An acidic protein surface is awkward to bind: its carboxylates are well solvated, so a binder that covers them has to replace their hydrogen bonds to water while burying enough nonpolar surface to make the exchange worthwhile. That was the problem here for a 121-residue nanobody (VHH) against a bacterial cysteine methyltransferase. All structures and binding changes below were computed, not measured.

Target sequence: MIARELILETVMRIPEGRVATYGQVARAAGLPGRARLVGKSLRGLGAESIVPWQRVLGAGGRISIPDAQTARLQRDLLQDEGVRFSGKRVLLAGQLWDEGLDD

Starting nanobody: QVQLVESGGRLVQTGGSLRLSCAASGDTSNVRMLGWFRQAPGKEREFVAAIHGRSGSAYYADSVAGRFTISRDNAKNTVALQMNSLKPEDTAIYYCAARTLVGGGLTWSYWGQGTQVTVSS

In silico complex, binder last:
Amino acid sequence: MIARELILETVMRIPEGRVATYGQVARAAGLPGRARLVGKSLRGLGAESIVPWQRVLGAGGRISIPDAQTARLQRDLLQDEGVRFSGKRVLLAGQLWDEGLDD
Amino acid sequence: QVQLVESGGRLVQTGGSLRLSCAASGDTSNVRMLGWFRQAPGKEREFVAAIHGRSGSAYYADSVAGRFTISRDNAKNTVALQMNSLKPEDTAIYYCAARTLVGGGLTWSYWGQGTQVTVSS
């Protein structure tokens, strides 16, 4: 199986209004410890994508995308879904996806 | 249901400018973004530009950044695409599209019929 496909399928399962960290997605995809690979697999997705890449965040609820246009888009899409922010960070409490959590 | 109607496509010369317009009607309550895609002969449809309804932020494909500008009309349910410095590679059918909040995510759910833009050498 191709790791990128596992990651994208996993991201597709994150429900609207929920978010996950890169590490959480890696664990849920069966690739624990591969958080950087999750980021790489989502690179280049944008406004046209059906994959809900916007629901994947850095540690502490950080929008980690270096491209400014894409980072603004992530915030817009999350706010459309009703995801709550505190400043620049997503409030993870109450909004985290319940799969792939560290035990 | 959302209906989208494009207008303004025509023949222009290389280096010219053209403004497309799109009117959205019907039940627009779930529309979050309006945008433009294009399809050239023999190629897959590609993203051109989008504007977010709440924030007003605009998003552009790399191939058009700096040359095209998307904006909302005073009516809020109308968007325009100002296309400057046109190249033959911009020749395509241009489609207006709406990204909506449907069924657990935003998707590009509604599409216009398209308007032809032809850029001659």
């Amino acid at each position: 199986m191709i790791a990128r496909e596992l990651i994208l399928e996993t991201v597709m399962r994150i429900p609207e209004g929920r978010v996950a960290t890169y590490g959480q997605v890696a664990r849920a995809a069966g690739l624990p410890g591969r958080a950087r690979l999750v980021g790489k697999s989502l690179r280049g997705l944008g406004a046209e994508s059906i994959v809900p890449w916007q629901r994947v965040l850095g540690a502490g609820g950080r929008i980690s995308i270096p491209d400014a246009q894409t980072a603004r888009l992530q915030r817009d899409l999350l706010q459309d879904e009703g995801v709550r922010f505190s400043g620049k960070r997503v409030l993870l409490a109450g909004q985290l996806w319940d799969e792939g959590l560290d035990d | 249901q959302v209906q989208l109607v494009e207008s303004g496509g025509r023949l222009v010369q290389t280096g010219g400018s053209l403004r497309l317009s799109c009117a959205a009607s019907g039940d627009t309550s779930n529309v979050r973004m309006l945008g433009w895609f294009r399809q050239a002969p023999g190629k897959e449809r590609e993203f051109v530009a989008a504007i977010h309804g709440r924030s007003g932020s605009a998003y552009y494909a790399d191939s058009v950044a700096g040359r095209f500008t998307i904006s909302r009309d005073n009516a809020k349910n109308t968007v325009a695409l100002q296309m400057n410095s046109l190249k033959p590679e911009d020749t395509a059918i241009y489609y207006c599209a709406a990204r909506t909040l449907v069924g657990g995510g935003l998707t590009w759910s509604y599409w216009g019929q398209g308007t032809q833009v032809t850029v001659s050498s």

Numbering runs sequentially along each chain, with no antibody scheme applied. In the starting model, the binder's CDR2 lay against a target helix, with H52, R54, S55 and Y59 gathered around the target's D76 and D80. The binder's F37, F47 and W108 met the target loop carrying A47 and E48. Each step mutated the best design so far, called the baseline.

## Step 1: S57R+Y59H+G104H+W108Y

Swapping in S57R+Y59H+G104H+W108Y left a far weaker predicted binder. In the baseline, Y59 lay against the target's Q69, R72 and L73 and hydrogen-bonded to D76, while W108 covered the target's A47 and E48 and bonded to the A47 backbone. S57 and G104 only grazed the target. Shrinking two interface aromatics together may have been the problem, but the variant had no reliable pose in which to check.

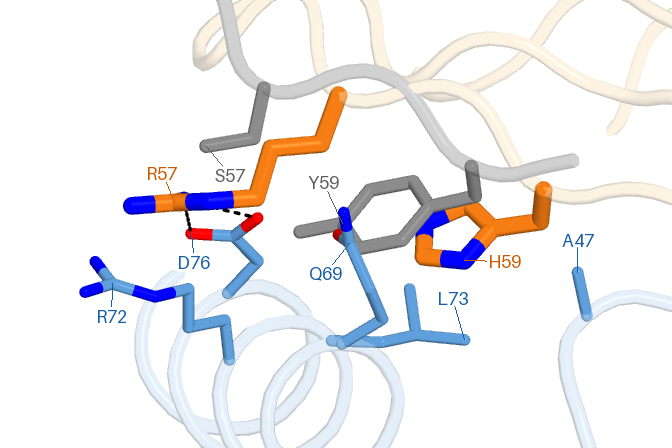
Y59H and S57R near the target's Q69, R72, L73 and D76, with old side chains gray, new ones orange and target residues blue. The close-ups each come from a single predicted structure, whose polar contacts are dashed; only those that persist from model to model count as bonds in the text.

## Step 2: Y59S+R99A+G104N

Next came Y59S+R99A+G104N, predicted to bind much more loosely than the baseline. Serine removed the Y59 ring, and alanine removed an arginine that had touched the target's L77 and bonded to its A47 backbone. G104 had only brushed the target's E16. The model could not place this variant with confidence, so lost packing is only a plausible explanation.

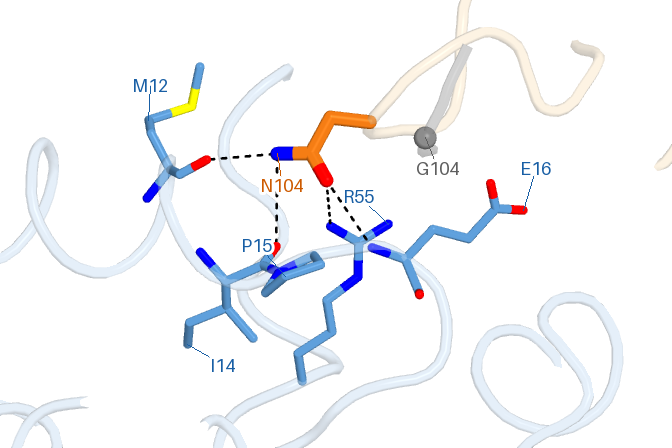
G104N near the target's M12, P15, E16 and R55.

## Step 3: R32N+Y59R+R99N+G105L

With R32N+Y59R+R99N+G105L in place, the binder fell far below the baseline in predicted binding. R32 had rested on the target's D80 and R99 on its L77, and asparagine offered much less reach at both positions. Y59 became a flexible cation, and G105, formerly just touching the target's E16 and R55, gained bulk. No dependable pose emerged to separate these effects.

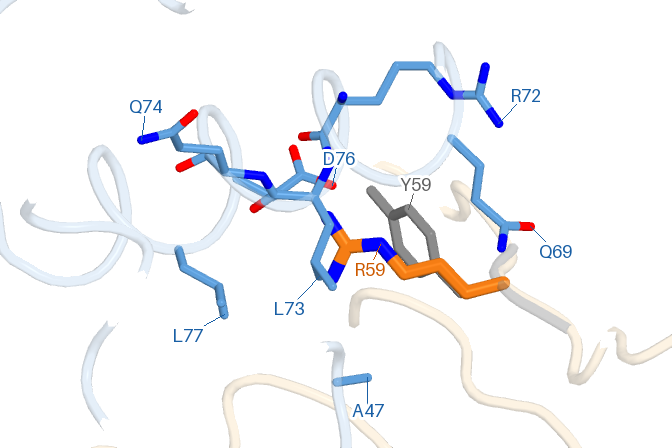
Y59R laid onto the baseline pose, near the target's Q69, R72, L73 and D76.

## Step 4: M33L+A58T+Y59F+G104E

The computed result for M33L+A58T+Y59F+G104E was weaker binding. L33 kept methionine's contact with the target's L73. F59 still met the target's Q69 and L73 but lost the R72 contact and, having no hydroxyl, the bond to D76. E104 found no stable partner, and the binder's R54 stopped packing against the target's Q79. New hydrogen bonds, from the T58 backbone to the target's R72 and from the binder's S57 to D76, apparently did not compensate.

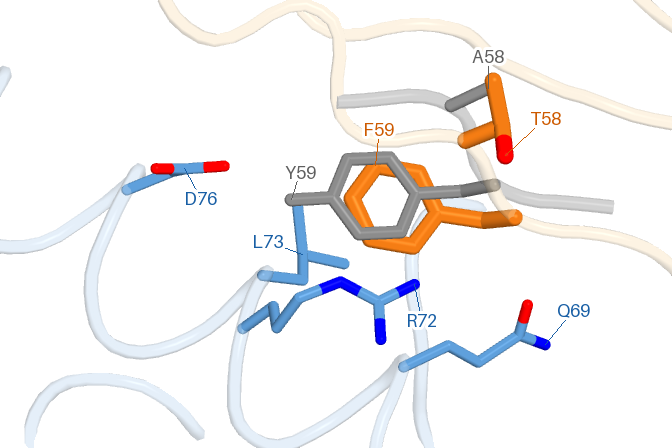
Y59F and A58T beside the target's Q69, R72, L73 and D76.

## Step 5: Y59R+L101W+L106I

Introducing Y59R+L101W+L106I made predicted binding much weaker. Arginine again replaced the Y59 ring, at a position close to the target's own R72. L101, which had skimmed the target's E16 and D80, became much larger, and L106, which had leaned on the target's L77, became beta-branched. Charge repulsion or poor fit could have contributed, though the pose was too uncertain to say.

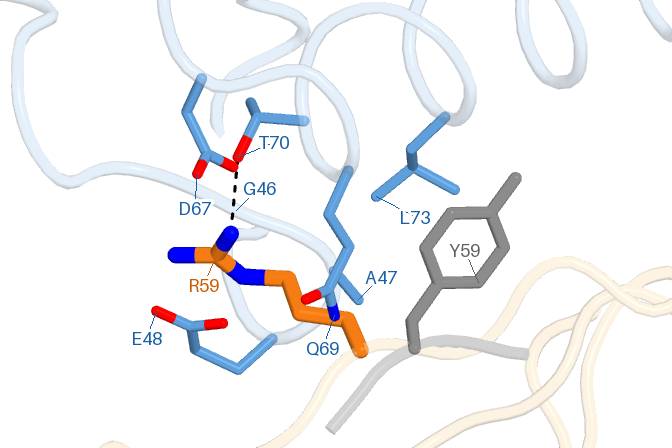
Y59R with the target's A47, E48, D67, Q69 and L73.

## Step 6: S55L+L101I+L106Y

The next candidate, S55L+L101I+L106Y, was modelled as a far looser binder than the baseline. S55 had hydrogen-bonded to the target's D76, which a leucine side chain cannot do, and crowding a carboxylate with hydrocarbon is generally costly. The two CDR3 leucines, near the target's E16 and L77, changed shape as well. Without a trustworthy pose, the cause stayed open.

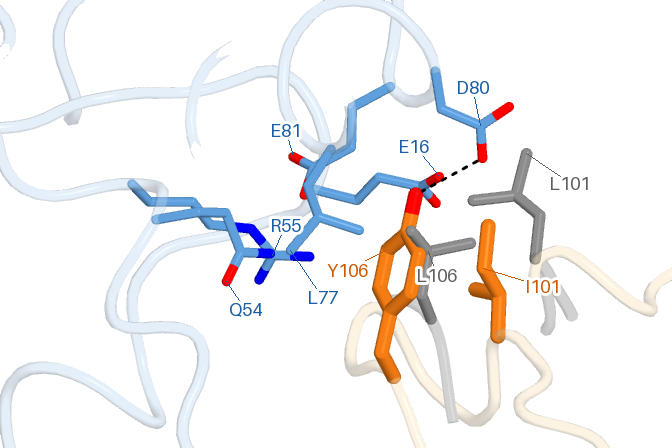
L106Y and L101I near the target's E16, L77, D80 and E81.

## Step 7: R54D+S55R+Y59W+R99S

Carrying R54D+S55R+Y59W+R99S, the binder was predicted to underperform the baseline badly. R54 had formed a salt bridge with the target's D80 and hydrogen bonds to Q79 and the D76 backbone. Aspartate reversed that charge, while both S55 and Y59, the side chains bonded to D76, grew larger and R99 was cut short. So much change may have disrupted the fit to the helix, but no firm pose was found.

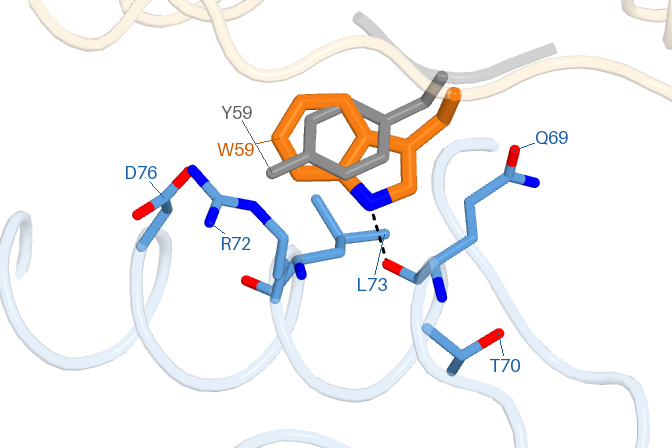
Y59W near the target's Q69, R72, L73 and D76.

## Step 8: R54L+S55D+L106Y

For R54L+S55D+L106Y, the calculation gave much weaker binding. L54 lost all of arginine's steady contacts, including the salt bridge to the target's D80. D55 put a negative charge beside the target's D76, where serine had offered a hydrogen bond. Y106 kept the contact with the target's L77 and added a bond to D80, so the likelier culprit was a more negative CDR2 facing an acidic helix.

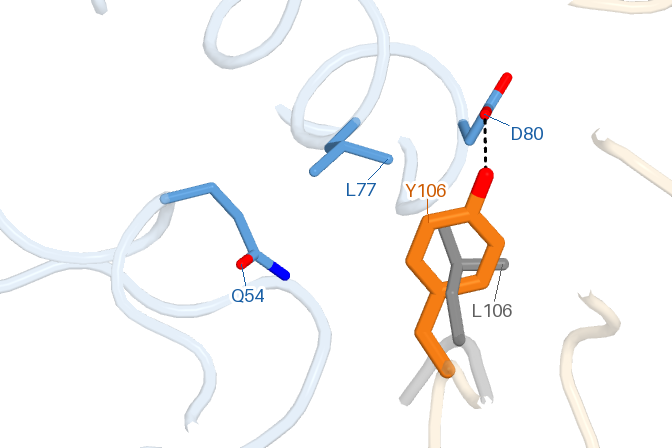
L106Y beside the target's Q54, L77 and D80.

## Step 9: S57N+L101N+L106F

Swapping in S57N+L101N+L106F produced a stronger predicted binder, which became the baseline. S57 had scarcely reached the target's D76, and the longer asparagine hydrogen-bonded to it. F106 packed against the target's E16 and E81 instead of L77, while N101 remained marginal, just brushing D80. The binder's Y59 also gained bonds to the target backbone at R72 and L73, although W108 lost its packing on A47. Extra hydrogen bonding and a broader side chain at 106 could both have helped, but neither was tested alone.

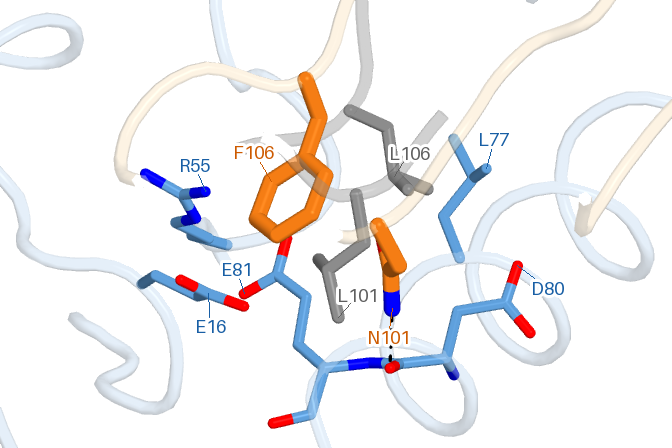
L106F and L101N among the target's E16, L77, D80 and E81.

## Step 10: M33L+R99L+N101L+G105L

Then came M33L+R99L+N101L+G105L, predicted to bind far more tightly than the baseline, and all four mutations were carried forward. G105 had made no lasting contact, whereas L105 settled against the target's M12, I50 and P52, a nonpolar patch well suited to leucine. The restored L101 packed against the target's E16 and E81, presumably using the hydrocarbon stems of those glutamates.

Neighbouring binder residues adjusted too. The G104 backbone bonded to the target's R55, and F106 exchanged the target's E16 for Q54 and L77. L33 and L99 touched the target less than their predecessors, which had packed on its L73 and L77 respectively. A better-seated CDR3 is the natural inference, though G105L cannot take sole credit and had not rescued the combination in step 3.

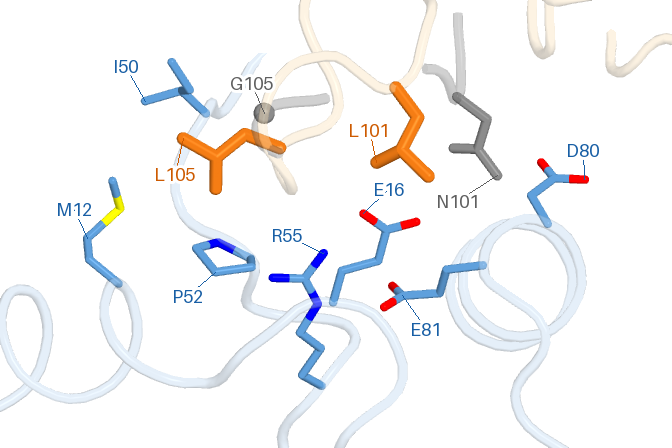
G105L and N101L with the target's M12, E16, I50, P52 and E81.

## Step 11: R32K+R54S+S55G

With R32K+R54S+S55G in place, predicted binding roughly matched the baseline, which was retained. K32 rested on the target's D80 as arginine had. S54 gave up salt bridges to the target's D76 and D80 and a bond to Q79, G55 gave up a bond to D76, and the binder's Y59 lost its two bonds to the target backbone. The contacts do not explain why this cost so little. Perhaps these polar interactions barely repaid the cost of displacing water.

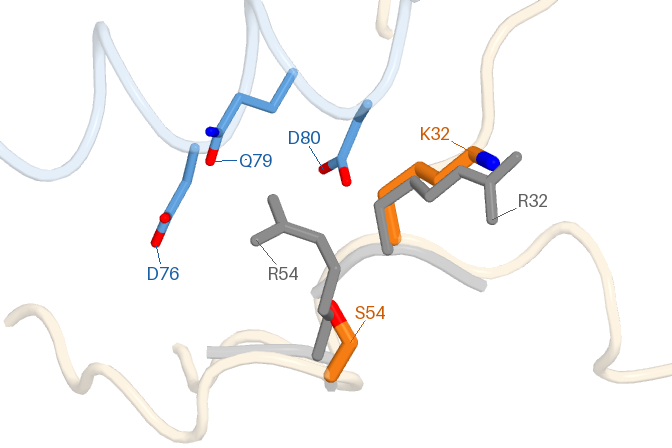
R54S and R32K near the target's D76, Q79 and D80.

## Step 12: N57K+L101F+L105K

Computed binding for N57K+L101F+L105K was far weaker. K105 no longer held the target's M12, I50 and P52, as might be expected of a charged residue offered a greasy patch. K57 traded the bond to the target's D76 for packing against R72, and the binder's Y59 again lost its bonds to the target backbone. F101 kept leucine's partners. The result supported a role for L105, although the other mutations may have shared the blame.

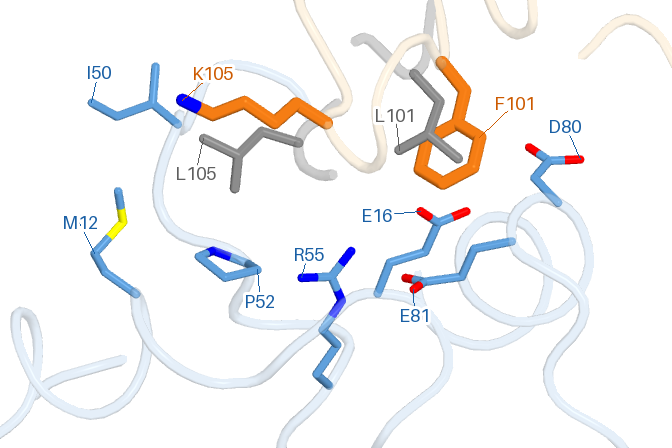
L101F and L105K with the target's M12, E16, I50, P52 and E81.

## Step 13: R32G+H52Y+R54N+Y59D

Substituting R32G+H52Y+R54N+Y59D left a much weaker binder in the prediction. R32, H52 and R54 had all contacted the target's D80, with H52 hydrogen-bonding to it and also packing against D76. All three changed together, and Y59D put an acid where the target's D76 had enjoyed a hydrogen-bond partner. That chemistry looked unfavorable, but there was no convincing pose to confirm it.

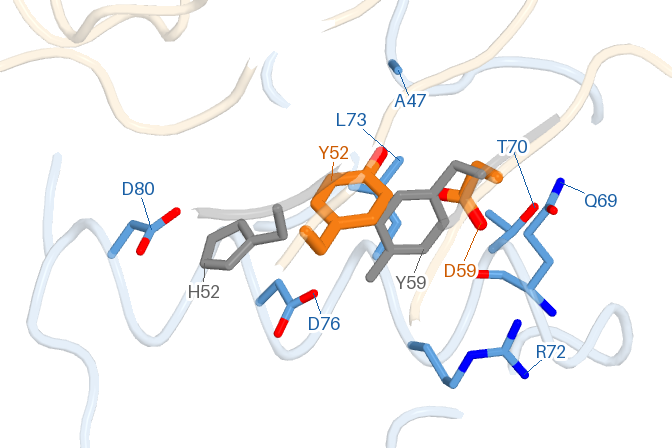
Y59D and H52Y laid onto the baseline pose, near the target's R72, L73, D76 and D80.

## Step 14: R54L+Y59V+F106Y

Under evaluation next was R54L+Y59V+F106Y, predicted to bind about as tightly as the baseline and not adopted. L54 lost the salt bridges, and V59 kept contact with the target's Q69 and L73 without any of tyrosine's hydrogen bonds. Y106 stayed on the target's Q54, L77 and E81 and bonded to the L77 backbone. The binder's L33 and N57 gained packing on the target's L73 and R72 respectively, which may have offset the losses. Tyrosine at 59 was evidently replaceable in this setting.

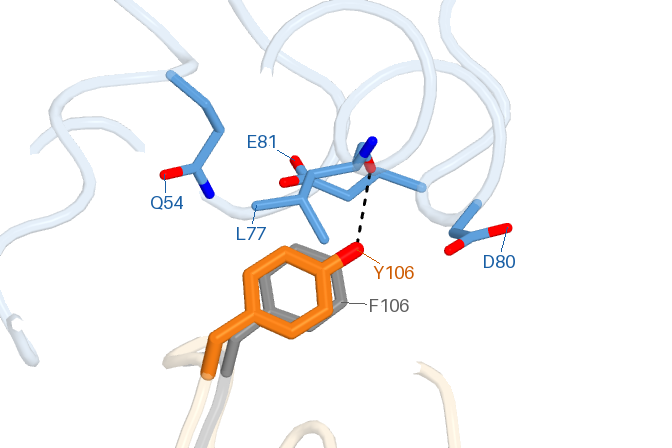
F106Y beside the target's Q54, L77, D80 and E81.

## Step 15: Y59F+L99I+F106N+W108R

With Y59F+L99I+F106N+W108R, the binder fell well short of the baseline in modelled affinity. F106 had spanned the target's Q54, L77, D80 and E81, and W108 had both packed against and bonded to its A47. Replacing those rings with polar side chains probably sacrificed buried surface. Position 59 also lost its hydroxyl, while L99 had little contact to lose. The variant could not be reliably positioned.

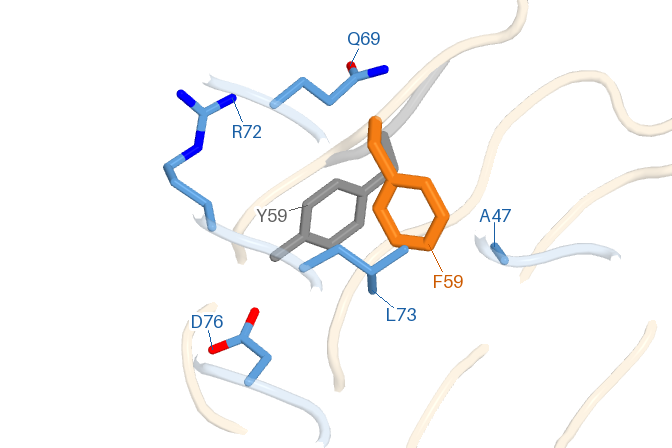
Y59F laid onto the baseline pose, near the target's Q69, R72, L73 and D76.

## Step 16: Y59F+L101F+G104D

The prediction for Y59F+L101F+G104D was much weaker binding. F59 retained only the target's Q69 and L73, and F101 stayed on its E16 and E81. D104 kept the backbone bond to the target's R55 and added contacts with P15 and the E16 backbone, but brought a negative charge near that glutamate. Meanwhile the binder's L105 slipped off the target's I50, and H52 stopped packing on D80. The aspartate may have unsettled CDR3, compounding the lost hydrogen bonds at 59.

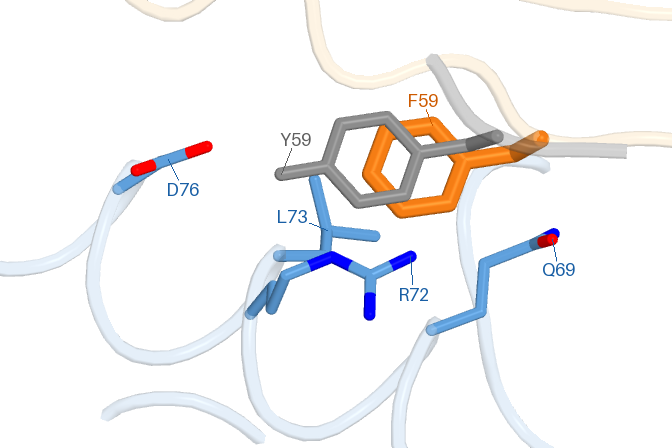
Y59F beside the target's Q69, R72, L73 and D76.

## Step 17: V31I+R54A+A58T

Swapping in V31I+R54A+A58T left predicted binding about the same, so the baseline stood. Position 31 had no stable contact before or after, and T58, like alanine, only grazed the target's Q69 and R72. A54 abandoned the target's D76, Q79 and D80, again suggesting that R54 contributed less than its contacts implied.

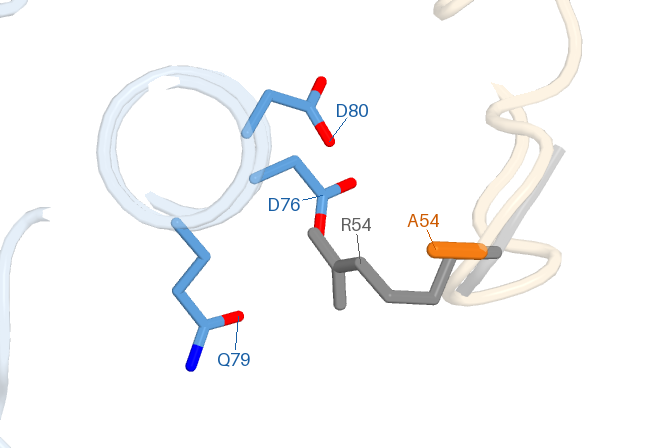
R54A near the target's D76, Q79 and D80.

## The best design and what the target wants

The best design came from step 10. It differed from the start by M33L+S57N+R99L+G105L+L106F and was predicted to bind far better, with a confidently modelled interface.

Final nanobody: QVQLVESGGRLVQTGGSLRLSCAASGDTSNVRLLGWFRQAPGKEREFVAAIHGRSGNAYYADSVAGRFTISRDNAKNTVALQMNSLKPEDTAIYYCAALTLVGGLFTWSYWGQGTQVTVSS

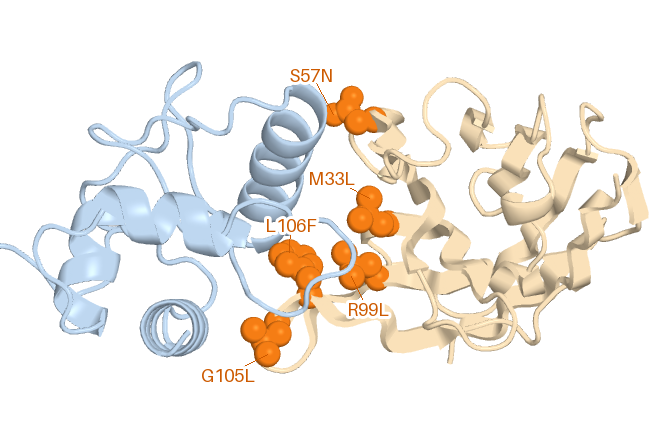
The final complex, with the target pale blue, the binder pale orange and side chains that differ from the start as orange spheres.

Because mutations always came in groups, preferences at single positions remain inferences. The predictions favored a hydrophobic CDR3: leucine at 105 on the target's M12, I50 and P52, leucine at 101 along its E16 and E81, and phenylalanine or tyrosine at 106 over its Q54, L77 and E81. They also favored neutral hydrogen-bonding side chains, the binder's H52 and N57, facing the target's D80 and D76. The binder's aromatics F37, F47 and W108 covered the target's A47 and E48, though the first two were never varied.

On the improved binder, R54 was dispensable and position 55 tolerated glycine. Tyrosine was the safest choice at 59, with valine tolerated in one combination. The predictions argued against lysine at 105, acids in CDR2 near the target's D76 and D80, and replacing the rings at 106 and 108 with nonaromatic polar side chains. They also favored keeping G104, since every combination that replaced it did worse.